The target is a mobilization protein from Solidesulfovibrio, possibly just one domain of it, and the binder is a nanobody. Every structure and binding outcome here is computed; nothing has been measured.

Target sequence: MTTPARIDRLKAKKEEIEKQLAELEAREKSKARKEDNRLKVLIGAGILADAKIRPELAGEVQKILDRAITAKRDRDFLQEKGWLPRQPTTGNREEK

Starting nanobody: EVQLVESGGGLVQAGGSLRLSCVASGITISTNFLAWYRQPPGNERDWVATILGGSTDYADSVKGRFTVSRDNAKNTLYLQMNSLEPEDTATYYCWDLFSDIWGQGTLVTVSS

Here is the predicted structure of the unmutated complex.
Amino acid sequence: MTTPARIDRLKAKKEEIEKQLAELEAREKSKARKEDNRLKVLIGAGILADAKIRPELAGEVQKILDRAITAKRDRDFLQEKGWLPRQPTTGNREEK
Amino acid sequence: EVQLVESGGGLVQAGGSLRLSCVASGITISTNFLAWYRQPPGNERDWVATILGGSTDYADSVKGRFTVSRDNAKNTLYLQMNSLEPEDTATYYCWDLFSDIWGQGTLVTVSS
């Protein structure tokens, strides 16, 4: 086997190992993401169940969402679902 | 000034029906988190029903008998109460999350 052919074979092995490593890293990242999402759903479900019947808790949840959720699309969704106040469309806003 | 004014209470026989109204002024309630609560005589306030972004939810004791709805044109929240029982006797209050305002209440008395 020539030296150029040995180099090509080693490059192919390296690429295969890098591919396998990337696949394992993606799998671990996906698992962590799924676990994190489940945690958020369970915490959210528990808090929201209690907020339905406790007005003081509903108020605190609303305040947290108003501070924490900044993306327009997400704020629009929360307004539609009744967790953020609707912005007036009349142009009579007090906030500058 | 933001106000919520409940009405429609009264004396009704068991098995009867009443519709309560909660008229809002000073705010628009079209998509608000709104709820009905009740306080039986000598007892703590109990949750009855919630309307939240078009979704409704009810306490187990009233599910299937009570219906909450909203008329955005009249800025009014309703509670339709059917198949009333003596245990439903209470002062009924509406509540708005954003203003954190309660109405003055309307008394419902259900006689056997």
């Amino acid at each position: 086997m020539t030296t150029p052919a040995r180099i090509d074979r080693l490059k192919a092995k390296k690429e295969e190992i890098e591919k396998q490593l990337a696949e394992l890293e993606a799998r671990e990242k996906s698992k962590a993401r799924k676990e994190d999402n489940r945690l958020k759903v369970l915490i959210g479900a528990g808090i929201l169940a209690d907020a339905k019947i406790r007005p003081e808790l509903a108020g605190e949840v609303q305040k947290i969402l108003d501070r924490a959720i900044t993306a327009k699309r997400d704020r629009d969704f929360l307004q539609e679902k009744g967790w953020l106040p609707r912005q007036p469309t009349t142009g009579n806003r007090e906030e500058k | 000034e933001v106000q919520l004014v409940e009405s429609g209470g009264g004396l009704v026989q068991a098995g009867g029906s009443l519709r309560l109204s909660c008229v809002a002024s000073g705010i628009t309630i079209s998509t608000n988190f709104l709820a009905w609560y009740r306080q039986p005589p000598g007892n703590e306030r109990d949750w009855v029903a919630t309307i939240l972004g078009g979704s409704t939810d009810y306490a187990d004791s009233v599910k299937g008998r009570f219906t909450v709805s909203r008329d955005n044109a009249k800025n009014t929240l309703y509670l339709q109460m059917n198949s009333l029982e003596p245990e439903d006797t209470a002062t009924y209050y509406c509540w708005d999350l954003f203003s954190d305002i309660w109405g003055q209440g309307t008394l419902v008395t259900v006689s056997s």

Numbering runs sequentially along each chain, without an antibody scheme. The nanobody starts on a helical stretch of the target and a nearby loop. Its framework residues Y37, W47 and W102 cover target I53 and P55, while D57 in CDR2 forms a salt bridge with target K52. F33 in CDR1 and L97 and F98 in CDR3 gather around the loop's W83. This design is the first running best, and all changes are to the nanobody.

Take F to N at position 33, D to N at position 57 and F to A at position 98. Is the predicted binder stronger, weaker or unchanged?

Result: Much stronger. N33 trades packing on target A58 and W83 for hydrogen bonds to the backbone of K81 and G82. N57 gives up the salt bridge but packs on K52 and I53. A98 stays against W83 and L84, and its backbone hydrogen-bonds to Q62. Smaller residues may let the loop settle closer, though no single change can be credited. All three enter the running best.

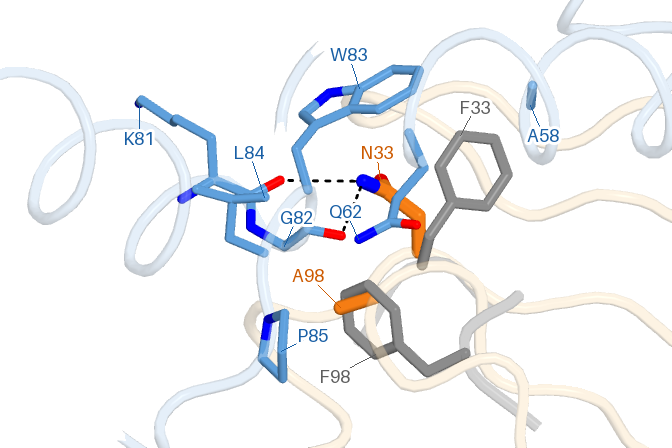
F to A at 98 and F to N at 33 near target Q62 and K81 to P85, with old side chains gray, new ones orange and the target blue. In every panel, a dashed line is a polar contact in that particular model; the discussion ignores those that don't recur across predictions.

How does the computed favourability of binding respond to T to W at position 28, T to M at position 50 and A to V at position 98?

Result: It drops sharply. W28 reaches target P88 and M50 adds P55, but the pose shifts. V98 keeps only packing on Q62, losing G82, W83 and L84, and binder N33 lets go of K81. The new contacts apparently cannot replace that hold on the loop.

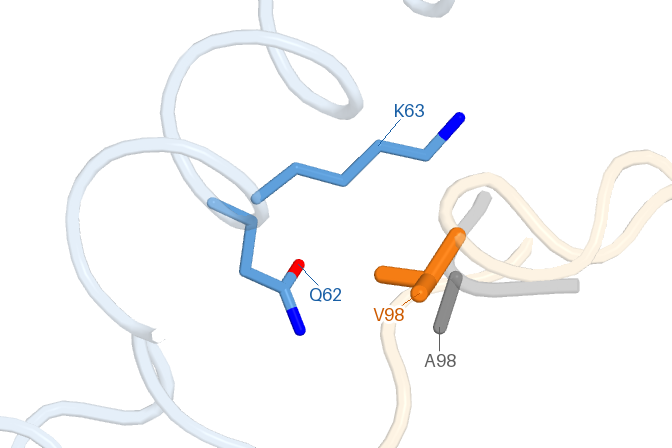
A to V at 98 near target Q62 and K63, with the old binder overlaid on the new pose.

Is it true that L to M at position 97 would impair predicted recognition?

Result: True, severely. L97 nestles against target A58, Q62 and W83, whereas methionine yields no reliable pose. Both are hydrophobic, so leucine's branched shape may matter.

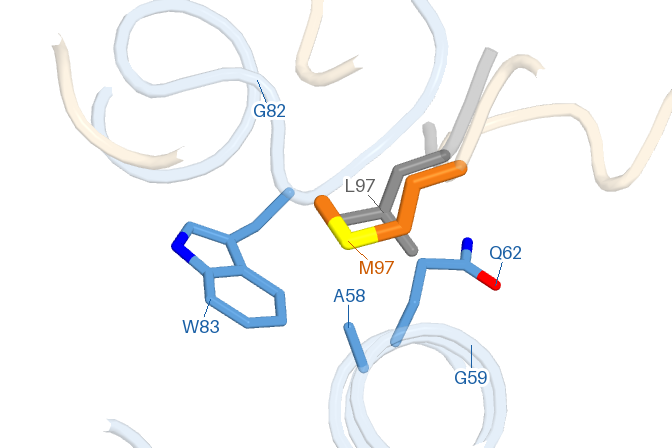
L to M at 97 beside target A58, Q62 and W83.

Do T to I at position 28, S to D at position 55 and N to F at position 57 give a stronger, weaker or unchanged binder in the prediction?

Result: Much weaker. I28 gains packing on target R86, but CDR2 loosens. S55 hydrogen-bonded to target K52, while D55 makes no lasting contact despite its complementary charge. F57 keeps K52 and loses I53.

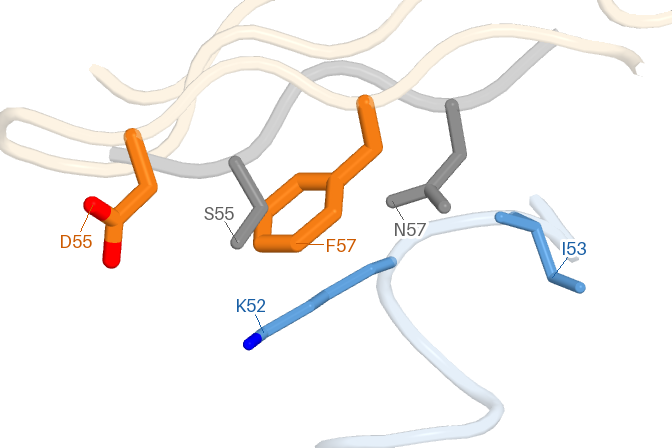
N to F at 57 and S to D at 55 near target K52 and I53.

What happens to modelled favourability with A to S at position 35, S to V at position 55 and N to G at position 57?

Result: It falls steeply, and no dependable pose emerges. Binder A35 only grazed target P55. Valine lacks the hydroxyl S55 offered K52, and glycine has no side chain to cover K52 and I53, so the CDR2 changes are plausible suspects.

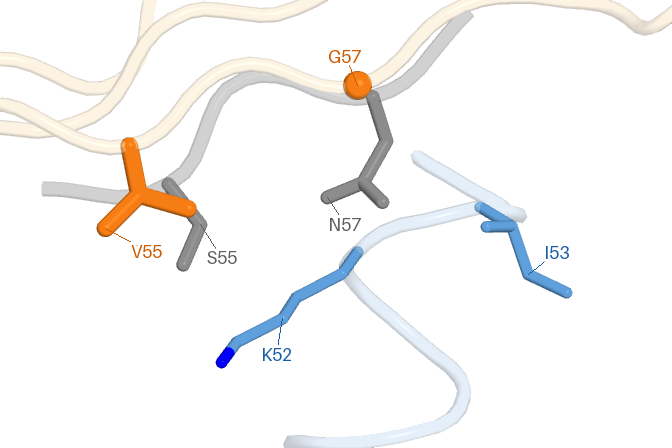
S to V at 55 and N to G at 57, overlaid on the running best's pose by target K52 and I53.

Would T to I at position 31, L to F at position 97 and A to L at position 98 impair predicted recognition?

Result: Yes, greatly, leaving the placement uncertain. T31 was peripheral, but L97 and A98 both pressed against target Q62 and W83. Enlarging both may crowd that spot.

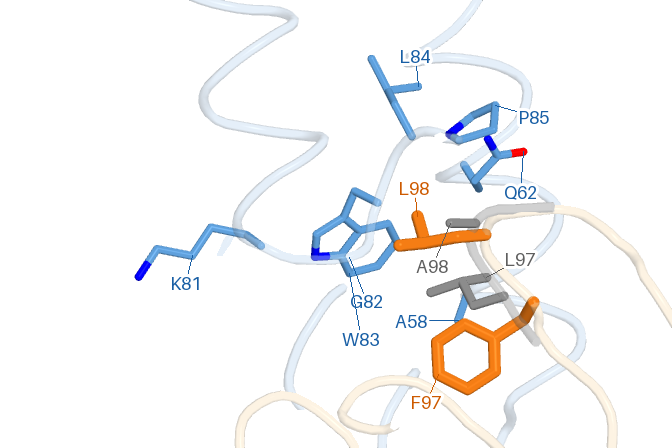
A to L at 98 and L to F at 97, overlaid on the running best's pose by target A58, Q62 and W83.

Where do N to L at position 33, N to S at position 57 and W to R at position 95 belong: predicted stronger, weaker or unchanged?

Result: Much weaker, with no convincing pose. Leucine cannot copy the side-chain hydrogen bonding of N33, and serine offers less packing surface than N57. Arginine brings charge where W95 brushed target P55 and G59. Any of these could contribute.

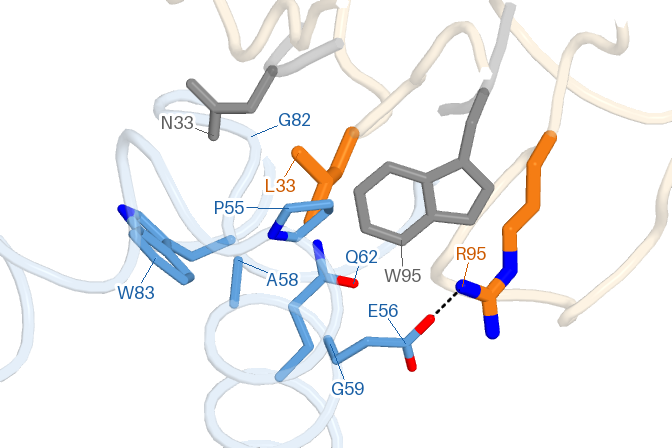
N to L at 33 and W to R at 95 near target P55, G59 and G82.

How is computed favourability affected by T to I at position 31, N to P at position 32 and L to F at position 97?

Result: It goes far down. I31 remains marginal, and P32 loses a faint touch on target G82. F97 keeps A58 but loses Q62 and W83, again suggesting a fit particular to leucine.

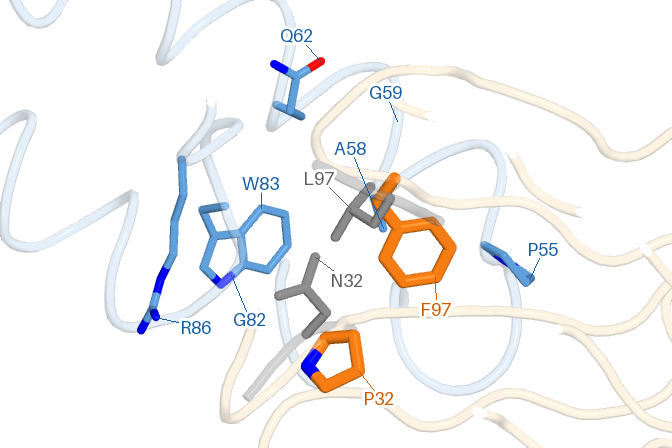
L to F at 97 and N to P at 32 near target A58, Q62, G82 and W83.

Is T to L at position 28 expected to impair recognition?

Result: Yes, plainly. Threonine skimmed target R86, and leucine finds no steady partner. Binder T50 loses K52 while A98 gains P85; these small shifts do not clearly explain the decline.

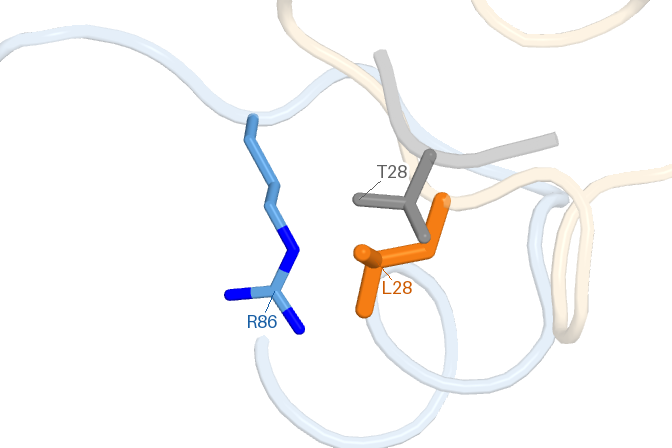
T to L at 28 near target R86.

Does T to Y at position 31 make the predicted binder stronger, weaker or no different?

Result: Much weaker. Light contact with target E80 to G82 and R86 gives way to a backbone-to-backbone hydrogen bond with G82, while binder T50 loses K52. The ring may disturb the seating, though the contacts hardly explain so large a loss.

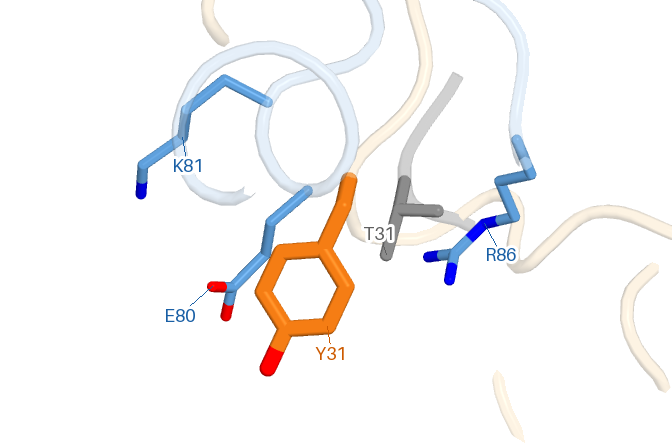
T to Y at 31 near target E80, K81 and R86.

Which way does modelled favourability move with L to N at position 97?

Result: Far down, without a trustworthy pose. Asparagine is near leucine in size, but its polar amide probably suits the patch around target A58 and W83 poorly.

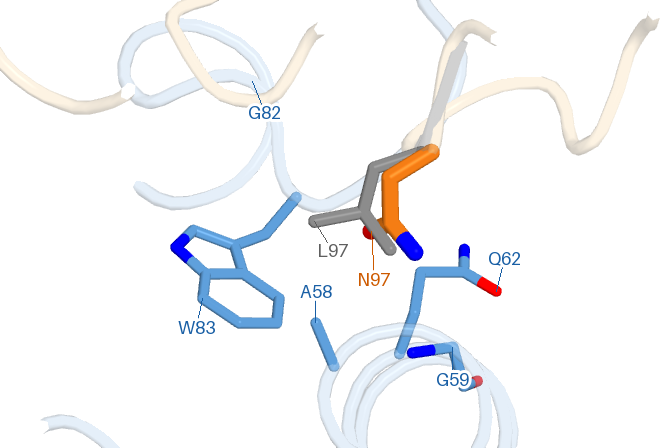
L to N at 97, overlaid on the running best's pose by target A58, Q62 and W83.

Suppose T to S at position 31 is said to impair predicted recognition. Is that true?

Result: Not true; recognition stays about steady, and the running best keeps threonine. S31 makes the same backbone bond to target G82 as Y31, so that bond alone seems not to decide the outcome. A small side chain appears easier to accommodate.

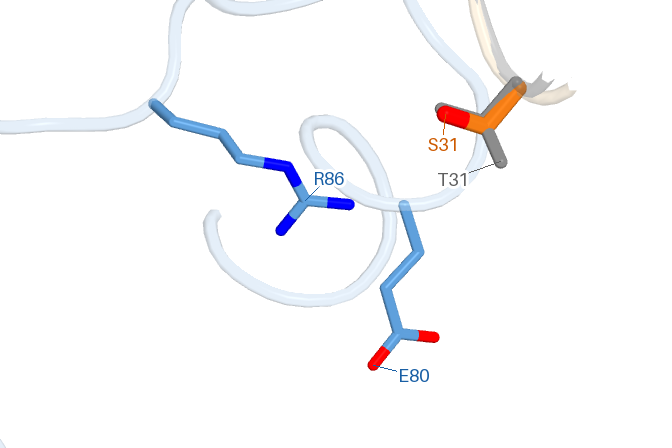
T to S at 31 near target E80 and R86.

With N to P at position 33, A to P at position 35 and L to N at position 97, is predicted binding stronger, weaker or unchanged?

Result: Much weaker, with the pose unresolved. N97 was already damaging alone. The prolines may add to this by distorting CDR1 and removing its hydrogen bonds to target K81 and G82.

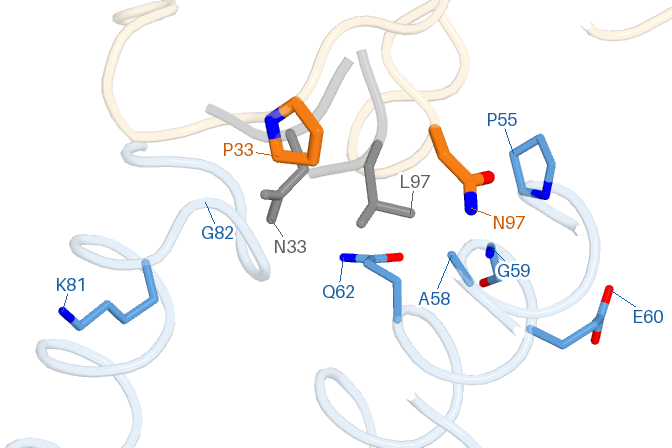
L to N at 97 and N to P at 33, overlaid on the running best's pose by target A58, Q62, K81 and G82.

What does T to F at position 50 do to computed favourability?

Result: It goes clearly up. Threonine packed only on target K52, while phenylalanine spans K52, P55 and A58. The ring probably fills spare room over these nonpolar surfaces, including the lysine's hydrocarbon stem. Methionine also reached P55 earlier, but its companion changes obscure its effect. F50 joins the running best.

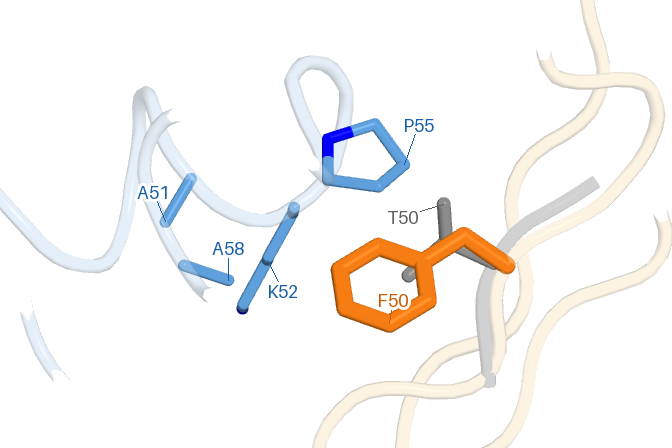
T to F at 50 beside target A51, K52, P55 and A58.

Would L to Y at position 97 impair modelled recognition?

Result: Yes, severely, and no credible pose is found. The space leucine fills between target A58, Q62 and W83 seems ill suited to a long ring with a polar tip.

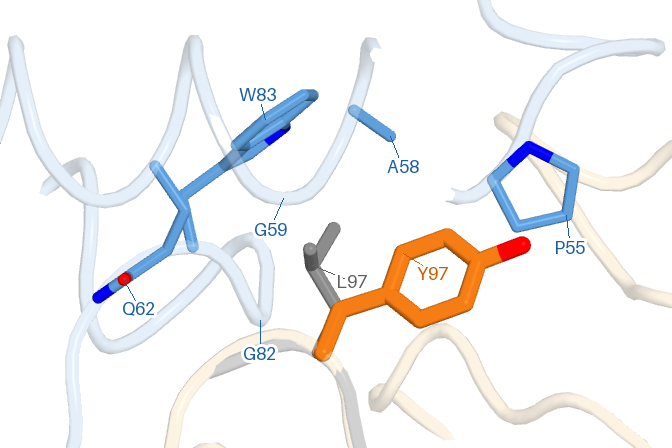
L to Y at 97, overlaid on the running best's pose by target A58, Q62 and W83.

Is A to L at position 98 predicted to strengthen binding, weaken it or leave it alone?

Result: It weakens it greatly. Leucine still packs on target G82, W83 and L84, but the backbone hydrogen bond to Q62 disappears. Binder N33 also loses K81, and L97 loses W83. The extra bulk probably pushes these neighbours out of place.

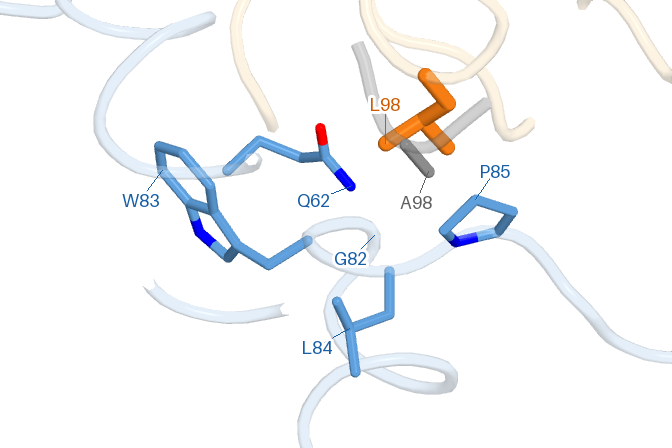
A to L at 98 beside target Q62 and G82 to P85.

The best design overall carries N33, F50, N57 and A98. It is predicted to bind far better than the start, with moderate confidence in its interface.

Final nanobody: EVQLVESGGGLVQAGGSLRLSCVASGITISTNNLAWYRQPPGNERDWVAFILGGSTNYADSVKGRFTVSRDNAKNTLYLQMNSLEPEDTATYYCWDLASDIWGQGTLVTVSS

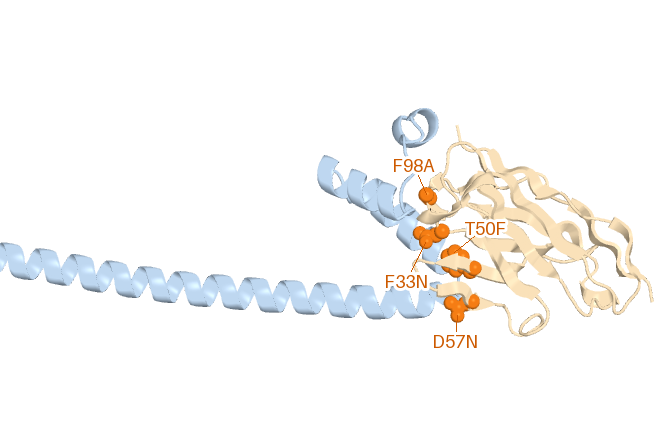
The whole final complex, with the target pale blue, the binder pale orange and side chains that differ from the start as orange spheres.

For this target, the predictions favor nonpolar cover on the helical surface and a close fit at the loop. That means phenylalanine at binder position 50 over target K52, P55 and A58, with framework Y37 and W47 alongside, and leucine at 97 against A58, Q62 and W83. Position 98 appears to need a small side chain that lets its backbone reach Q62.

They also favor N33 bonding to the target backbone at K81 and G82, and neutral polar S55 and N57 by K52, although these positions were only varied in combination. Avoid replacing L97, enlarging A98, or adding bulk at the peripheral positions 28 and 31.